Q: A proline sits where a loop turns into a helix on the target, a bacterial tetratricopeptide repeat protein, and a nanobody is modelled against it.

The target sequence is MDPEDLADEYVRKADTLAAAKRYEEALGVYDMAVGVYPDCTEAWTGKGNVLRLQGKRREALECVESALEIGLSPVAETLRDILVDELRREGVIR

The starting nanobody is QVQLVESGGGLVQAGGSLRLSCAASGSDGIFNSAGWYRQAPGKQRELVAAIYGGSTIQYADSVKGRFTLSRDNAKNTVYLQMNSLKPEDTAVYYCNVEYKGSYWGQGTQVTVSS

Co-folded model of the target and the binder:
């Protein structure tokens, strides 16, 4: 199976786990996706989303920035802006 | 490869409603993420509503409570229900989907008159 297609299958499983609020399991499966296809933008964005839902906003921002280094993604840009705003409100960044 | 067909725009009076649809074809699977963005003349494109990470939905503050994003995975279609429309909602609305890349629709005009 093409690594990109395998990573997409992992992302779908991880998204399902995240929707069920099974966050640690979702993170593990997103990690499998980036492990087989490191340029999987959707895996990085999904991981960032779950980390944000866990309150780990700095870690989430690192994932979202990894997605944006790969390519254009309006969803990743949106999530980045949200995270930056939240971190500023908490006084963690300027 | 992936092609988006947007529909549902038009002219409506303030207080009215419209429902936008964005149907994807040419994909071999369901979208990872999808959303609606809008651009008024002379302004930058802005988020209206997006769904990502399976089920997380983010709305712009200006549309919360008035707009509802939904999707039908069986039809690879994303909807935006727009209620209580205001003249400031006037813009070209663009659908974006992310599935092995990022794809944009051609835009649909929404005009809200006083």

How do they meet?

A: That proline, the target's P74, lies against the binder's Y37, N96 and W104. The site also includes the target's nonpolar V75, L79 and I82, polar N49, and acidic D5, D8 and E42. Numbering runs sequentially along each chain, not by an antibody scheme. Every structure and outcome here is computed, and none is measured. Each round makes substitutions in the incumbent, the best binder so far, and is judged against it.

Q: What does S33P+Y99K do?

A: Predicted affinity decreases sharply. In CDR1, P33 rests on target V75 as serine does. In CDR3, K99 forms a salt bridge with target D8, but the binder's K100 lets go of D8 and trades target D5 for E4. The lysines may compete, or proline may strain its loop. The start remains the incumbent.

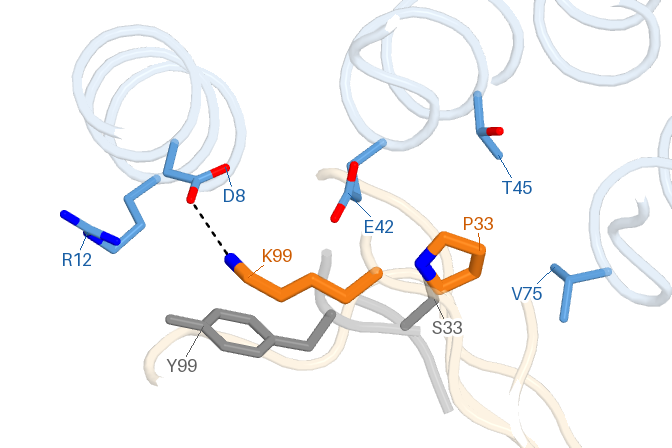
Y99K and S33P near target D8, R12, E42 and V75, with old side chains gray, new ones orange and target residues blue. Dashes in these pictures mark polar contacts in a single prediction; the text follows the consensus of the predictions, so the two can differ.

Q: And I30P+T56S?

A: This is expected to hurt badly. Proline in CDR1 touches target R12, but the backbone hydrogen bond from position 30 is gone. In CDR2, S56 still hydrogen-bonds to target N49 but, lacking threonine's methyl, no longer nestles against it. Either loss could matter.

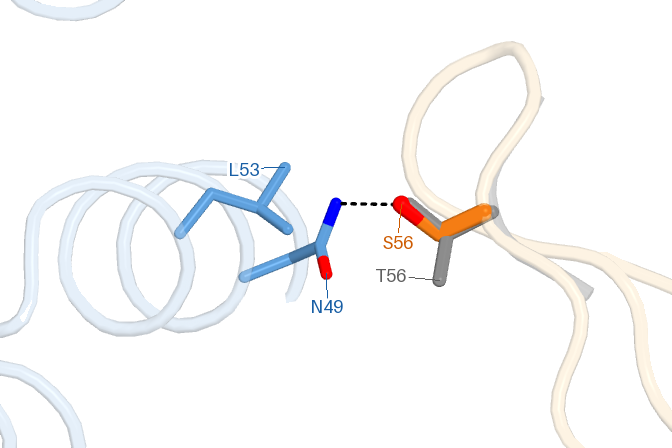
T56S beside target N49 and L53.

Q: What about T56I+N96Y?

A: The pair is predicted to be strongly deleterious, and the binder cannot be placed reliably. Isoleucine lacks the hydroxyl that T56 offers target N49, and tyrosine may crowd the spot where CDR3's N96 meets target P74, but both are guesses.

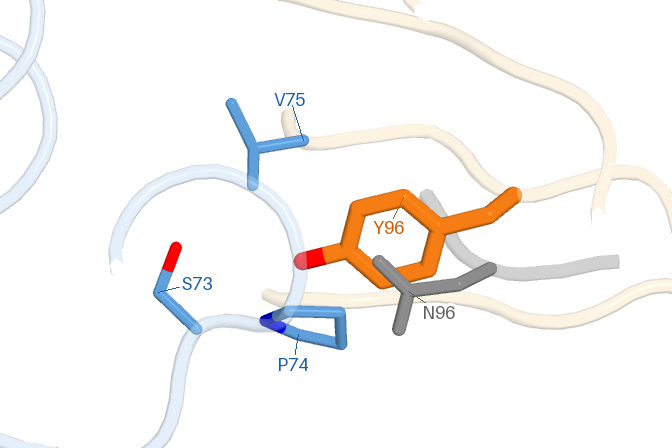
N96Y with target S73, P74 and V75.

Q: How does G29L+K100R fare?

A: Predicted affinity increases, and this becomes the incumbent. Where K100 forms a salt bridge with target D5, R100 bridges to E4, D5 and D8, keeping the backbone hydrogen bond to target E42. Arginine's broad guanidinium plausibly suits clustered carboxylates. L29 in CDR1 has no lasting contact, though an effect on loop shape cannot be excluded.

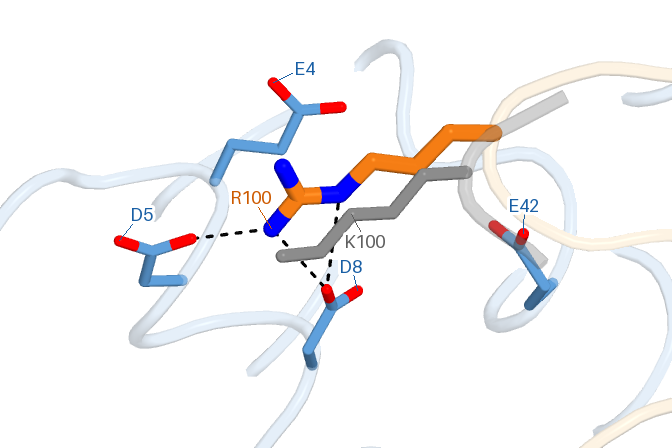
K100R among target E4, D5, D8 and E42.

Q: What comes of Y52W+T56S?

A: It is predicted to be harmful. In CDR2, tryptophan keeps tyrosine's contacts with target N49, V75 and L79 and adds T78 and I82, while S56 retains its hydrogen bond to N49. The contacts do not explain the decline, though T56S has now appeared in two losing pairs.

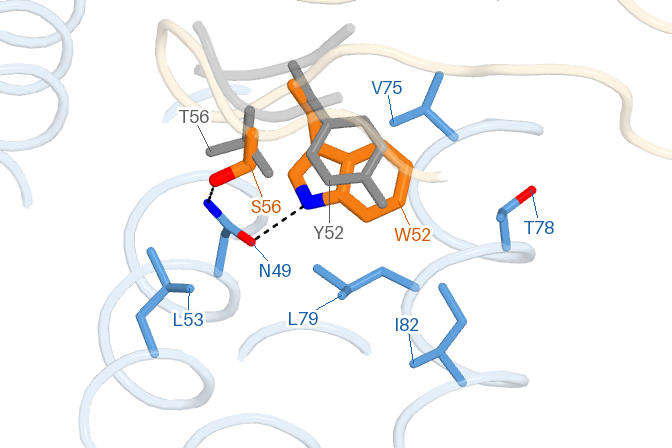
Y52W and T56S with target N49, V75, T78, L79 and I82.

Q: And F31K+Q58A?

A: Predicted affinity falls steeply. CDR1's F31 leans on target R12, and lysine puts a positive charge beside that arginine, which probably repels it. A58 in CDR2 still touches target I82, with less side chain to offer.

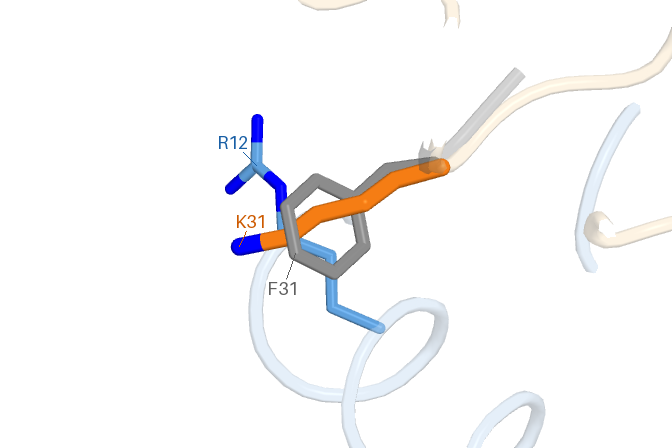
F31K next to target R12.

Q: What does F31W+R100V do?

A: It is expected to hurt a great deal, and no dependable arrangement of the complex emerges. Valine cannot replace R100's salt bridges to target E4, D5 and D8, a likely cost. The effect of a larger ring near target R12 is unresolved.

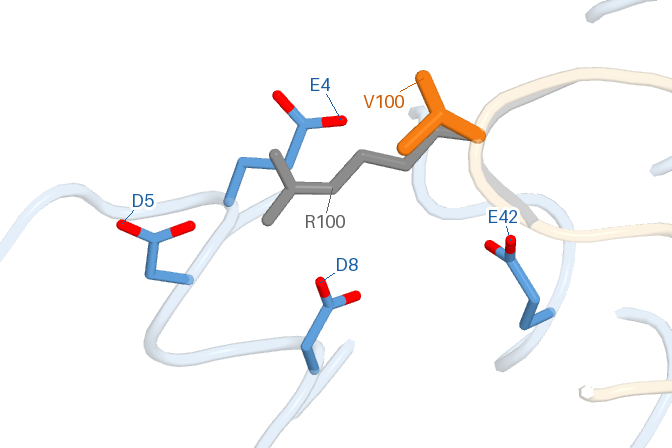
R100V laid onto the earlier design's pose, with target E4, D5, D8 and E42.

Q: How about Y52F+Q58I?

A: The pair is predicted to be neutral, so the incumbent stays. F52 keeps target N49, V75 and L79 and adds T78, while I58 meets target I82 as glutamine does. Tyrosine's hydroxyl looks dispensable, although opposing effects could be cancelling.

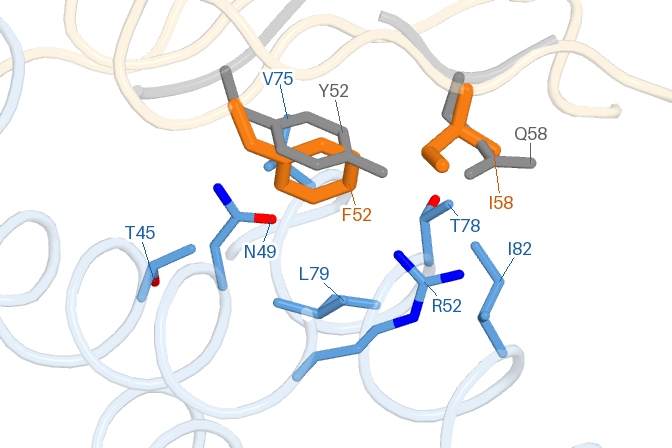
Y52F and Q58I with target N49, R52, V75, T78, L79 and I82.

Q: And S33E+S102N?

A: A large decrease in affinity is predicted. The binder shifts, E33 loses serine's contact with target V75, and CDR3's N102 finds no stable partner. The binder's E98 also loses its hydrogen bonds to target S73 and the V75 backbone. A long, charged side chain may fit poorly against that valine.

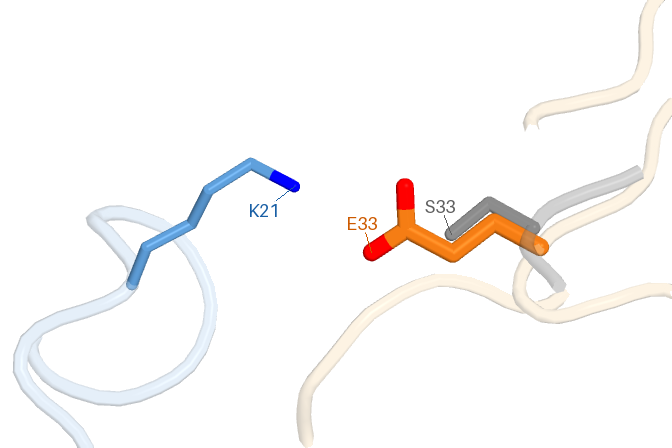
S33E with target K21, the old binder laid onto the new pose.

Q: What happens with I30S+Y52F?

A: This is predicted to be beneficial and becomes the incumbent. F52 reaches target T78 and I82 as well as N49, V75 and L79, a largely nonpolar surface that should suit a plain ring. The binder's Q58 gains a hydrogen bond to target R52, while its Y37 eases off target P74. I30 has no persistent contact by now, and S30 only grazes target R12. Since Y52F is predicted to be neutral alongside Q58I, the ring cannot take sole credit.

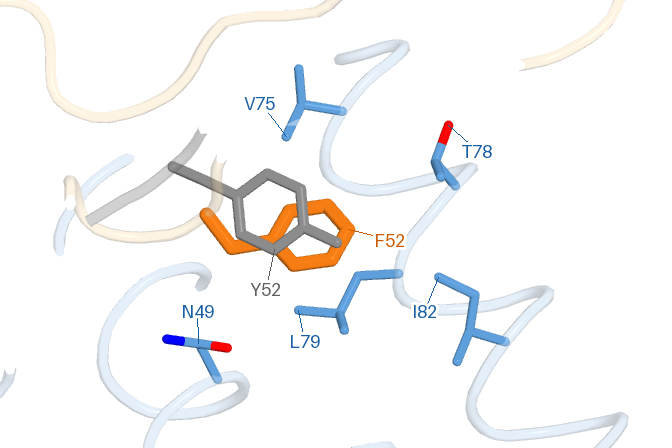
Y52F with target N49, V75, T78, L79 and I82.

Q: What about N32K+R100Y?

A: It is predicted to be very harmful. K32 in CDR1 gains a salt bridge with target D8, but Y100 merely rests on target E4, losing arginine's salt bridges and the backbone hydrogen bond to target E42. Charge added elsewhere apparently does not compensate.

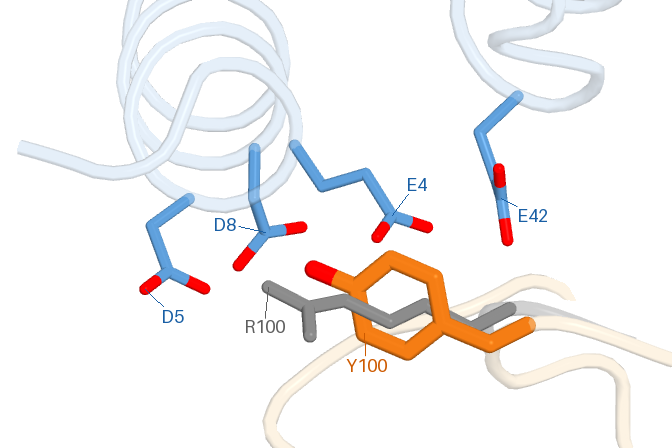
R100Y with target E4, D5, D8 and E42.

Q: And F31I+G54D?

A: These are expected to help, and both are carried forward. CDR2's G54 only skims target D15, whereas D54 sits against target A18 and hydrogen-bonds to N49. The binder's N32 gains a hydrogen bond to D15 and its Y37 settles back on target P74, though Q58 loses its bond to target R52. Neither F31 nor I31 holds the target here, so aspartate is the likelier contributor.

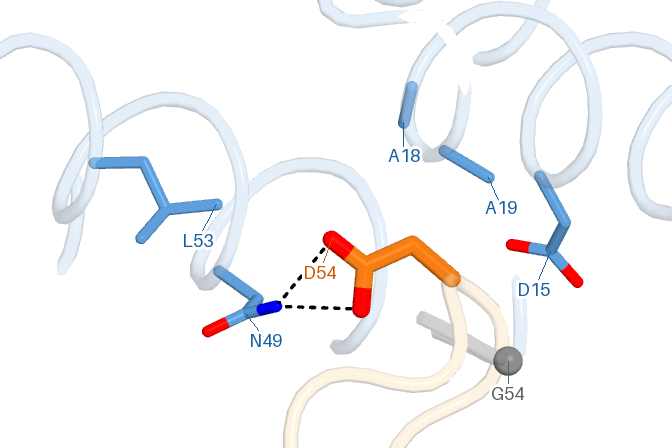
G54D among target D15, A18, A19 and N49.

Q: How does S30N+R100Y fare?

A: Predicted affinity decreases. N30 only brushes target D8 and R12. Y100 lies against target E4 and D8, hydrogen-bonds to D5 and keeps the backbone bond to E42, but it has no charge for salt bridges. Neutral contacts seem a poor exchange on this acidic patch.

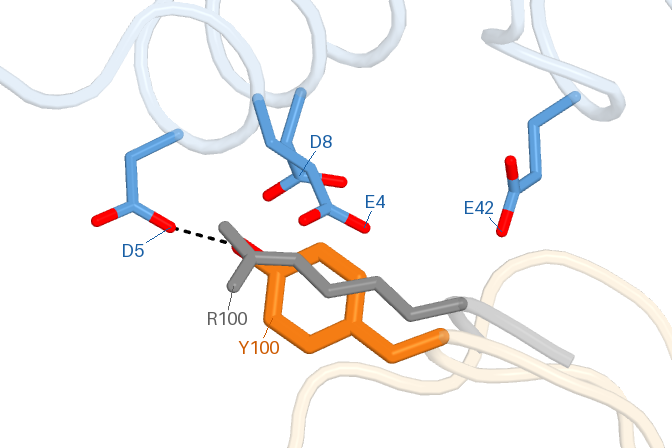
R100Y beside target E4, D5, D8 and E42.

Q: What of T56F+R100Y?

A: The pair is predicted to be severely deleterious, leaving the binder's placement uncertain. Phenylalanine cannot supply T56's hydrogen bond to target N49, and tyrosine again removes the charge facing target E4, D5 and D8. Both may contribute.

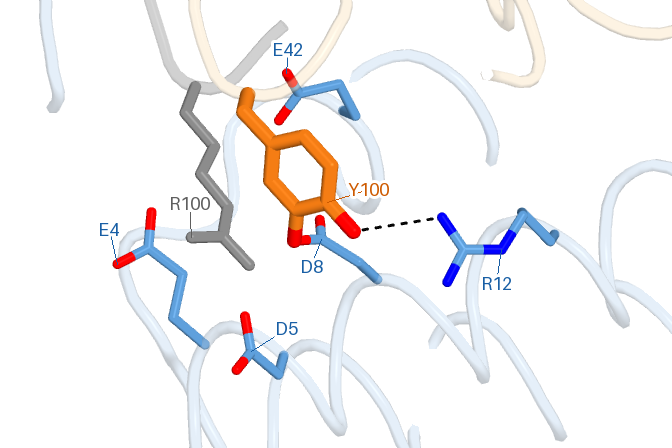
R100Y with target E4, D5, D8, R12 and E42.

Q: And S33G+E98D?

A: This is predicted to be helpful, giving a new incumbent. G33 draws away from target V75. In CDR3, D98 keeps the hydrogen bond to target S73 and the contact with V75, but drops glutamate's bond to the V75 backbone. Contacts thin out, so they do not explain the gain; smaller residues may simply fit more easily.

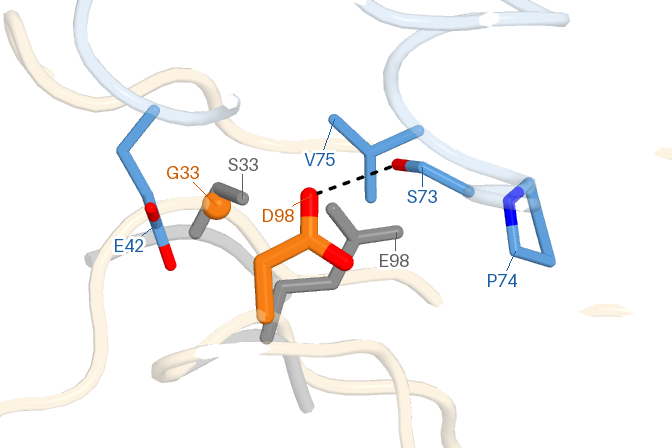
E98D and S33G with target E42, S73, P74 and V75.

Q: What does F52I+G101T do?

A: Predicted affinity drops a long way, and the binder shifts. I52 keeps only target I82, giving up N49, V75 and L79. CDR3's T101 gains contacts with target E42 and V75, but the binder's N32 loses its bond to target D15, and D54 leaves target A18 and N49. Losing the ring or crowding the glycine's space could each displace the binder.

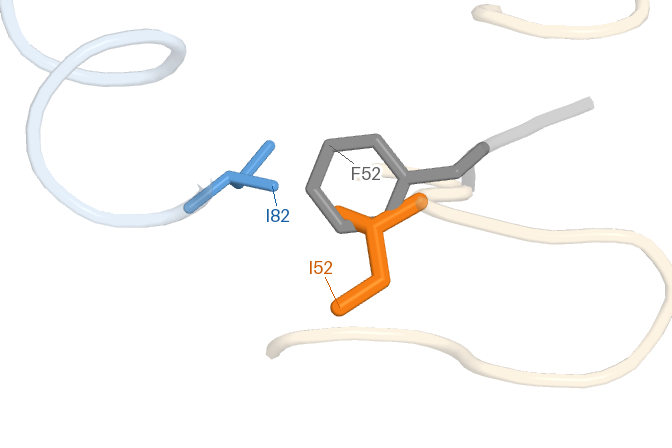
F52I with target I82, the old binder laid onto the new pose.

Q: How about A34I+D54E?

A: It is expected to hurt greatly. I34 in CDR1, like alanine, scarcely reaches target V75. E54 moves from target A18 to A19 and loses the hydrogen bond to N49, suggesting that the same charge on a longer arm overshoots. The binder's N32 loses target D15 and E42, and a new salt bridge from its D28 to target R12 does not make up the difference.

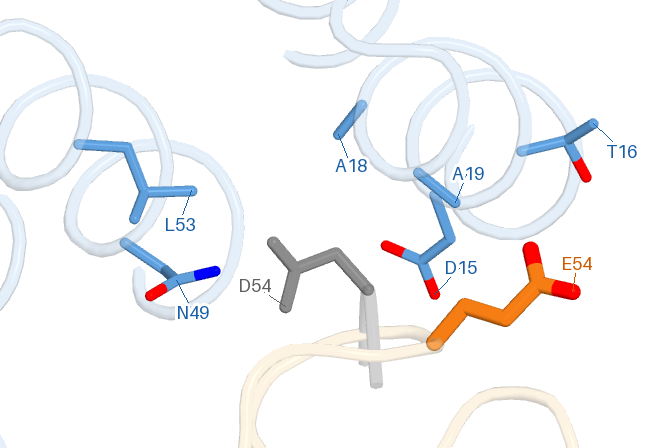
D54E with target D15, A18, A19 and N49.

Q: And D54I+S102H?

A: This is predicted to be deleterious. I54 lies against target D15 and A19 but cannot hydrogen-bond to N49. H102 gains contacts with target L72 and P74, including a hydrogen bond to the L72 backbone. Losing aspartate's bond may outweigh these gains, so the incumbent stays.

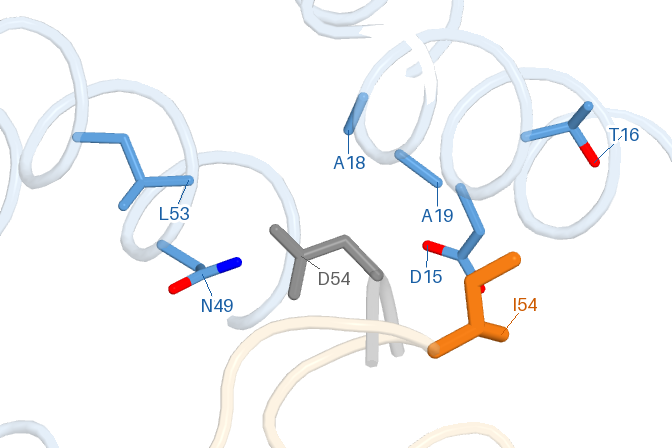
D54I with target D15, A18, A19 and N49.

Q: Which design is best overall?

A: The one carrying G29L+I30S+F31I+S33G+Y52F+G54D+E98D+K100R. Its predicted affinity is far above the start's, and its interface is modelled with confidence.

Its sequence is QVQLVESGGGLVQAGGSLRLSCAASGSDLSINGAGWYRQAPGKQRELVAAIFGDSTIQYADSVKGRFTLSRDNAKNTVYLQMNSLKPEDTAVYYCNVDYRGSYWGQGTQVTVSS

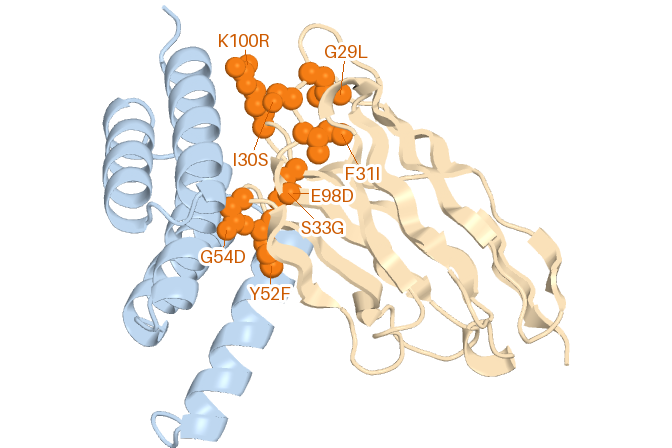
The whole final complex, with the target pale blue, the binder pale orange and side chains that differ from the start as orange spheres.

Q: What does this target want from a binder?

A: Substitutions come in pairs, so individual preferences are inferences. The predictions favor arginine at binder position 100, facing target E4, D5 and D8, and phenylalanine at 52, spread over target N49, V75, L79 and I82. They favor short polar side chains, D54 and T56, hydrogen-bonding to N49. Around target S73 and V75 they favor compact residues, the binder's G33 and D98.

The binder's Y37, N96 and W104 surround target P74 in the best design, while Y37 and L47 meet target T78, N32 bonds to target D15, and Q58 touches target I82. The framework residues among these are never varied, so their importance is untested.

The predictions disfavor an uncharged residue at binder position 100, a longer or nonpolar one at 54, each replacement tried for T56, proline or glutamate at 33, and lysine at 31 beside target R12. They favor preserving the salt bridges and the bonds to N49 over collecting extra contacts.